# Side-chain changes in a minibinder against CO040

The binder covered an extended surface of the tetrapod CO040 protein: an alanine- and arginine-rich stretch near the N-terminus, a turn between two strands, and a loop leading into the C-terminal helix. All structures and outcomes here were computed, so they are a model's predictions of binding and not measurements.

Target sequence: MLGRVCRPAVSVTAVARAAAVRAHTMPRKEGKEGKGRKTEPPAAAHPAGPVVLDKSGSVLIAVHAKPGSKLNAVTDVTTEAVGVAIAAPPTEGEANAELCLYLSKVLEVRKSEVNLHKGGKSREKVVKISAAITPEVVLEKLKSEASKS

Starting binder: SPEDEALKRFMEYMIREFREYIKNGEIPSEEMLYYLVYFYSELKYLPVPEELKKEFKKVFEEYRKANQ

Backbone model:
Amino acid sequence: MLGRVCRPAVSVTAVARAAAVRAHTMPRKEGKEGKGRKTEPPAAAHPAGPVVLDKSGSVLIAVHAKPGSKLNAVTDVTTEAVGVAIAAPPTEGEANAELCLYLSKVLEVRKSEVNLHKGGKSREKVVKISAAITPEVVLEKLKSEASKS
Amino acid sequence: SPEDEALKRFMEYMIREFREYIKNGEIPSEEMLYYLVYFYSELKYLPVPEELKKEFKKVFEEYRKANQ
């Protein structure tokens, strides 16, 4: 067996069982945890990474854009941003459109579900994914893409 | 199975809670939001009744619309 299946370790029943156990201690609302103690969420959330949920349940990706490349690539995934080489001129409209198109292919979501949220004129961008996908899966796909070089 | 019943009950609990979040304009915890998105993304594979899946999908869509 040369490859690993990307999702075989995700047992919906195991996750649901863990969540049911946590239901007595799981906070209902933002900010109800109190004491400033950092509680590790279930393995599902990455509290300080470049990929987070917003309040609507959409995923936000902090992107460091690198236009003017020969090929589209995820170059690196750091705790602050995802580096993306963009095969488009460094003009605002062309680079932004190519970035969103490329990420839609990497994340295997519809192009209409990938939109630039912030940073139209900046290399520091935030991309919003409105598909039903978790930050963990998004991060996994981005890290997998980064390893292809 | 007892695990399938636990999943079903948790999803029913989530549906009730998200209806309250929508009604009251409340912001759920990150953990609650994570499970909303996670179960929706895996919805077709969940060993729960189809009626429950339809209800969960409806609540998901309503929540996203209310908070876009």

The binder had 68 residues and three helices. Helix 1 and the following loop lay along target residues Ala16 to Glu30. Helix 2 reached from that stretch to target Lys55, Gly57 and Ala132 to Thr134, while helix 3 hydrogen-bonded to the backbone of target Lys55, Ser56 and Ser130. Each design was made from, and compared with, the parent sequence, meaning the best design up to that point. Changes always refer to binder positions.

Design 1. Y21F left predicted binding essentially unchanged. In binder helix 1, Tyr21 had packed against target Arg28 and hydrogen-bonded to its backbone. Phenylalanine, lacking the hydroxyl, lost that bond but packed against target Arg28 and Lys29. The hydroxyl appeared dispensable, and the parent sequence was kept.

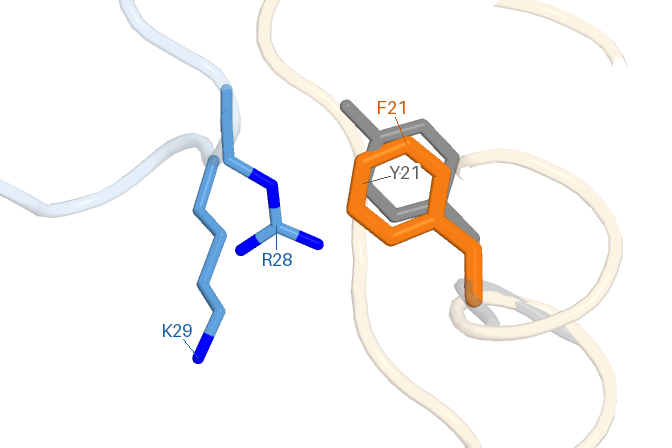
Y21F beside target Arg28 and Lys29, with the old side chain gray, the new one orange and target residues blue. Only one of the repeated predictions is pictured each time, with dashes for its possible hydrogen bonds; the text goes by what most predictions agree on, which may be fewer bonds.

Design 2. Y13G + E17Q + E31D ranked worse and was dropped. Binder Tyr13 had only grazed target Arg28, while binder Glu17 and Glu31 had formed salt bridges with target Arg28 and Arg22, respectively. The variant could not be placed reliably on the target. Glycine may have destabilized helix 1, but the three effects could not be separated.

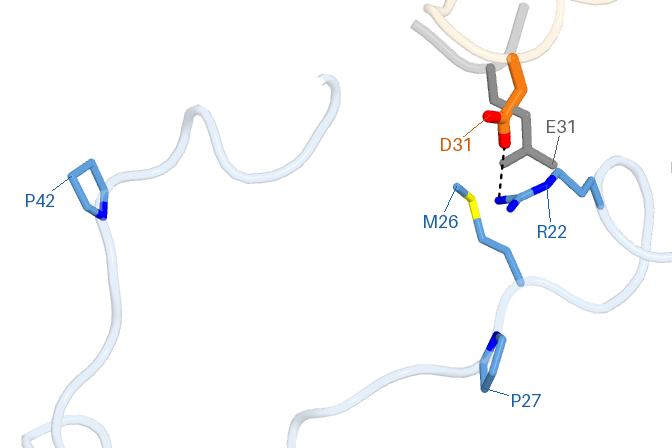
E31D with target Arg22, Met26, Pro27 and Pro42.

Design 3. P28E + L33Y + N67S was predicted to weaken binding greatly and was discarded. Binder Leu33 had rested against target Lys55, binder Asn67 against target Ser56, and the binder's loop residue Pro28 lightly against target Arg28 to Glu30. No dependable bound structure emerged. A poorly fitting tyrosine or a loop loosened by the loss of proline could each have contributed.

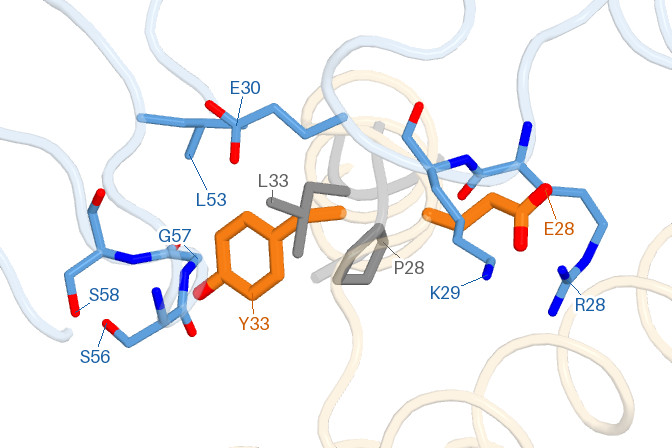
L33Y and P28E laid onto the parent's pose, near target Arg28 to Glu30, Leu53 and Ser56 to Ser58.

Design 4. E20Q + M32I + L46F ranked level with the parent sequence, which was retained. The binder shifted: position 32 gave up packing on target Met26 and Arg28 for faint contact with target Ala9 and Thr13. Binder Phe46 packed on target Ala23, where leucine had only brushed target Val12, and binder Gln20 grazed target Arg4. Binder Leu33 and Val37 gained target Gly57 and Leu53, respectively, while binder Glu26 lost its salt bridge to target Lys29. Gains and losses seemed to cancel.

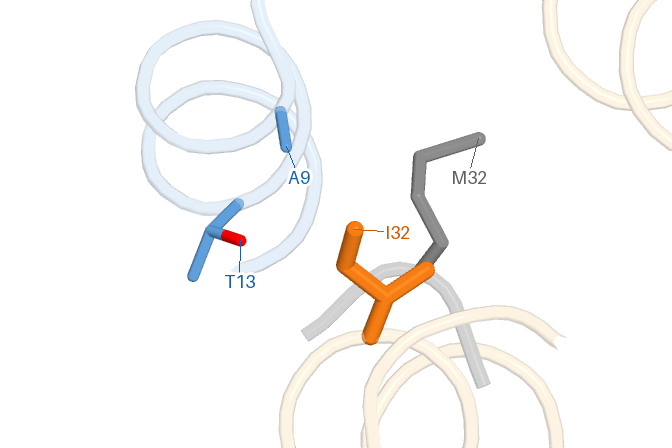
M32I near target Ala9 and Thr13, with the old binder laid onto the new pose.

Design 5. With L33M + V37N, predicted binding was sharply reduced, and neither change was kept. In binder helix 2, Leu33 had packed on target Lys55, and Val37 on target Gly57 and Ala132 to Thr134, touching both the turn and the loop. The variant's placement was uncertain. A polar amide would plausibly suit the valine's largely nonpolar site poorly, although methionine may have shared the blame.

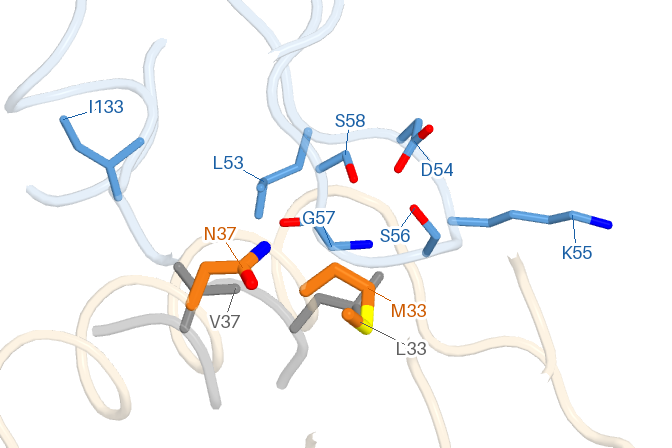
V37N and L33M laid onto the parent's pose, with target Leu53 to Ser58 and Ile133.

Design 6. P28Y + E31N + R64A was far inferior by the score and was set aside. The changes removed the binder's loop proline, the charge that had paired with target Arg22, and an arginine in helix 3 that had hydrogen-bonded to the backbone of target Ser56 and Ser130. No convincing complex was found. Alanine's side chain cannot make such bonds, which offered one possible explanation.

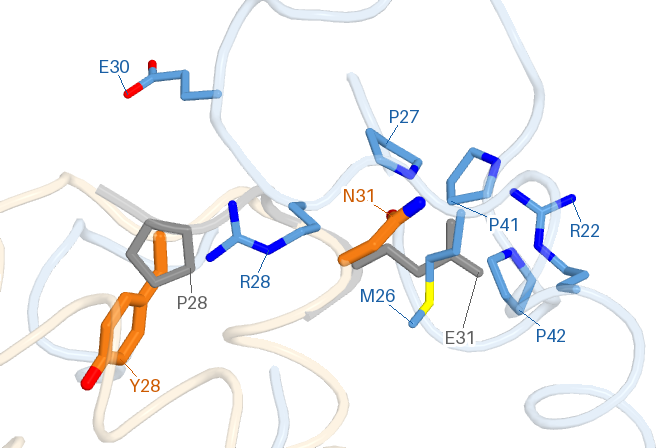
E31N and P28Y laid onto the parent's pose, near target Arg22, Met26 to Arg28 and Glu30.

Design 7. I27K + L33I + Y38Q ranked much worse, so the parent sequence stood. Binder Ile27 had packed on target Glu30 and Lys55, binder Leu33 on target Lys55, and binder Tyr38 on target Val15 and Thr134. The variant had no well-defined position. It placed a positive charge near the target's lysine and removed an aromatic packing surface, either of which might have been costly.

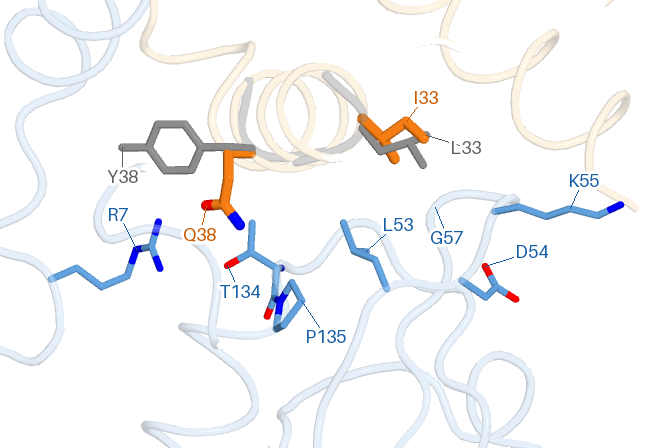
Y38Q and L33I laid onto the parent's pose, with target Leu53 to Lys55, Gly57, Thr134 and Pro135.

Design 8. R64E was predicted to weaken binding severely and was rejected. This single change left the binder without a reliable docking position. Arginine can donate hydrogen bonds to backbone carbonyls, here those of target Ser56 and Ser130, whereas glutamate is shorter, negative and an acceptor. The site probably needed a long donor, consistent with the alanine in design 6.

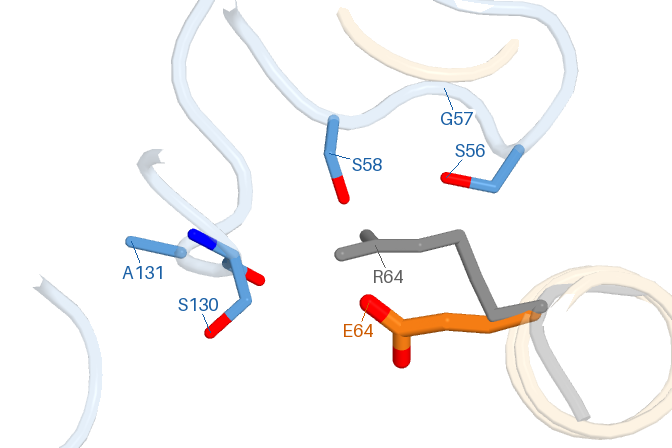
R64E laid onto the parent's pose, with target Ser56 to Ser58, Ser130 and Ala131.

Design 9. E3R + F10W greatly reduced predicted binding and was not carried forward. In binder helix 1, Glu3 had formed a salt bridge with target Arg17, and Phe10 had packed on target Ala19, Ala20 and Met26. The new arrangement could not be modelled with confidence. Repulsion between arginines and crowding by the larger ring were both plausible causes.

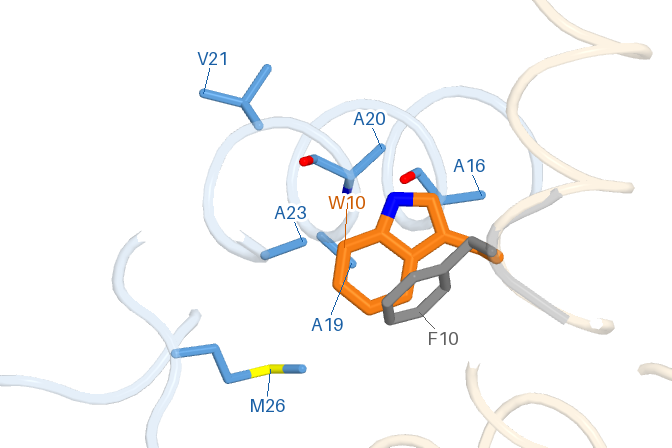
F10W laid onto the parent's pose, near target Ala16, Ala19 to Val21, Ala23 and Met26.

Design 10. Y35E + L36F improved predicted binding and became the parent sequence. Binder Tyr35 had packed on target Ala19 and Met26. Glutamate kept the methionine contact and took over the salt bridge to target Arg22 from binder Glu31. Position 36 had no lasting target contact before or after. Binder Leu33, Tyr34 and Val37 gained target Gly57, Pro135 and Leu53, respectively, although the valine lost target Ile133. Helix 2 may have been better seated, but neither change could be credited alone.

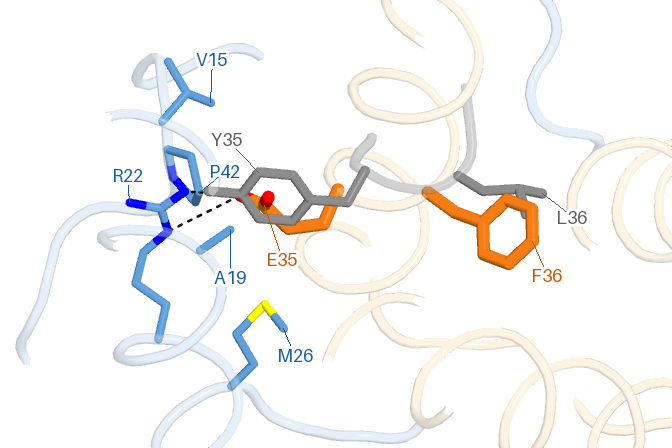
Y35E and L36F with target Val15, Ala19, Arg22, Met26 and Pro42.

Design 11. E17Q + F60L ranked far below the new parent sequence and was dropped. Binder Glu17 had by then only skimmed target Arg28, while Phe60 in binder helix 3 packed on target Gly57. No trustworthy complex resulted. Glycine leaves backbone exposed for a flat ring to cover, so leucine seemed the likelier culprit, though it was not tested alone.

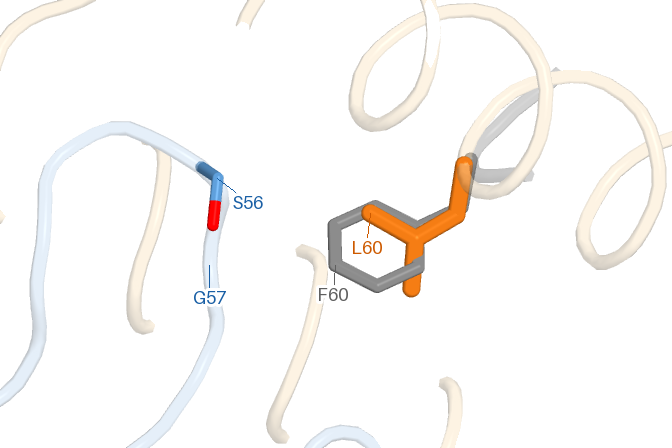
F60L laid onto the parent's pose, beside target Ser56 and Gly57.

Design 12. I27L + E30Q + S41Q was predicted to strengthen binding, and all three changes were carried forward. Binder Ser41 had scarcely reached target Ala132 to Thr134. The longer glutamine packed on target Ile133, Thr134 and Val137 and hydrogen-bonded to both the backbone and side chain of the threonine. Binder Leu27 kept the backbone bond and packing with target Glu30 but lost target Lys55 in this model, and binder position 30 stayed peripheral. The contacts pointed to position 41 without isolating it.

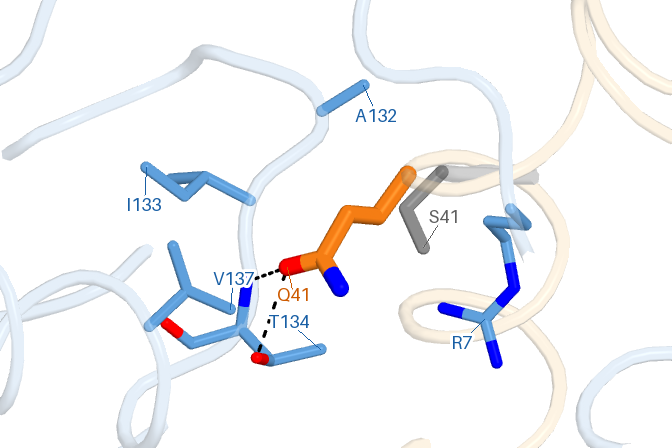
S41Q with target Arg7, Ala132 to Thr134 and Val137.

Design 13. Y40A was superior by the score and became the parent sequence. In binder helix 2, Tyr40 had packed on target Ala132, which alanine hardly reached. The binder shifted, and its Phe60 took up that contact, while its Glu3, Tyr13 and Pro47 lost target Thr13, Ala23 and Val12, respectively. Removing the bulky ring may have let helix 3 settle against the target's loop.

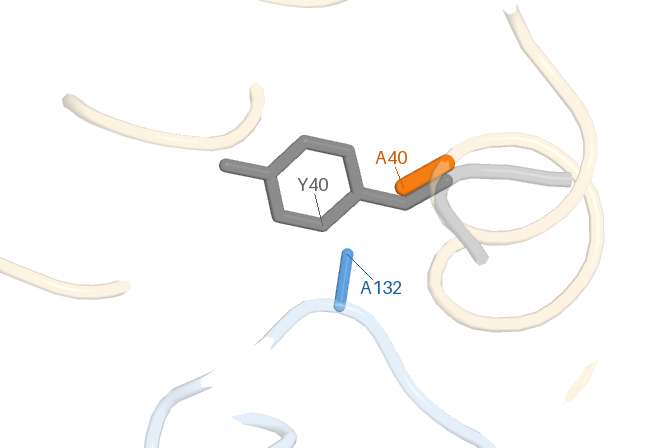
Y40A beside target Ala132.

Design 14. Predicted binding was heavily reduced by L33P + E35N, and the pair was discarded. Binder Leu33 had packed on target Lys55 and Gly57, whereas binder Glu35 no longer held a consistent target contact. The variant's position was unresolved. Proline probably distorted helix 2 as well as removing the leucine's packing.

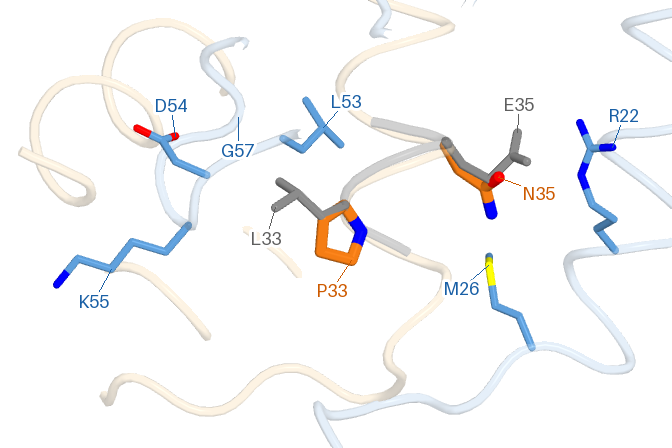
L33P and E35N laid onto the parent's pose, with target Arg22, Met26, Leu53 to Lys55 and Gly57.

Design 15. L7Y + E17W + P28Y ranked much worse and was not kept. The binder moved, and its position 7 went from target Ala16 to Ala20. Binder Trp17 and Tyr28, at positions previously without stable contacts, packed on target Val5 and Lys55, respectively. Binder Glu31 gained a salt bridge to target Arg7, but binder Arg64 lost a hydrogen bond to the backbone of target Ala131. The added rings may have pulled the binder out of a better fit.

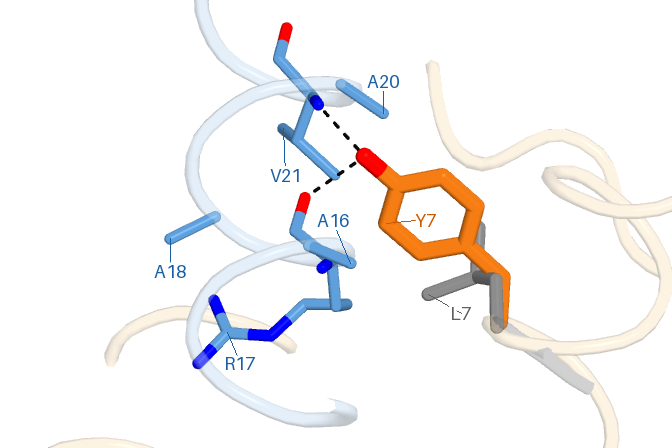
L7Y near target Ala16 to Ala18, Ala20 and Val21, with the old binder laid onto the new pose.

Design 16. E26G + E31K made no clear difference to predicted binding, and the parent sequence was retained. Neither binder glutamate had held a persistent target contact. Binder Gly26 grazed target Arg37, and binder Lys31 packed against target Arg22 despite their like charges. That tolerance suggested this edge contributed little by this stage.

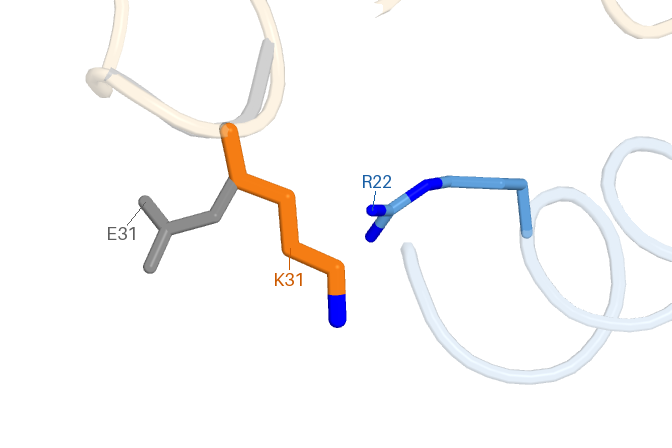
E31K beside target Arg22, with the old binder laid onto the new pose.

The best overall was design 13, carrying I27L + E30Q + Y35E + L36F + Y40A + S41Q. It ranked far better than the starting binder, and its interface was predicted with confidence.

Final binder: SPEDEALKRFMEYMIREFREYIKNGELPSQEMLYEFVYFAQELKYLPVPEELKKEFKKVFEEYRKANQ

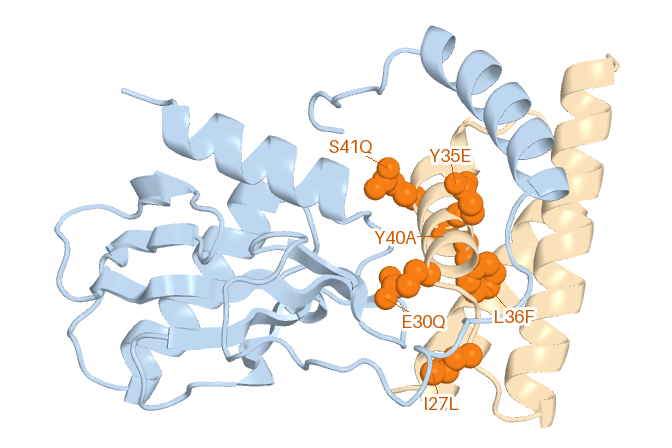
The final complex, with the target pale blue, the binder pale orange and side chains that differ from the start as orange spheres.

The predictions favored a binder centered on target Leu53 to Ser58 and Ser130 to Val137. On binder helix 2, they favored aliphatic Leu33 and Val37 over the turn and loop, aromatic Tyr34 and Tyr38 against target Thr134, a small residue at position 40, and a glutamine at position 41 to hydrogen-bond with that threonine. On helix 3, the preferred arrangement had Phe60 on target Ala132, Tyr63 bonded to the backbone of target Lys55, and Asn67 on target Ser56. Position 64 called for a long donor, with arginine bonding to target Ser58 and the backbone of target Ser130 and Ala131. Binder Leu7 and Leu27 added packing on target Ala16 and Lys55, respectively, while the early salt bridges to the target's N-terminal stretch were absent from the final interface.

The clearest things to avoid were an acid at binder position 64 and the bulk of tyrosine at position 40. Every design that replaced binder Pro28, Leu33, Val37, Tyr38 or Phe60 also ranked far worse, but always with other changes present, so the predictions supported keeping those residues more tentatively.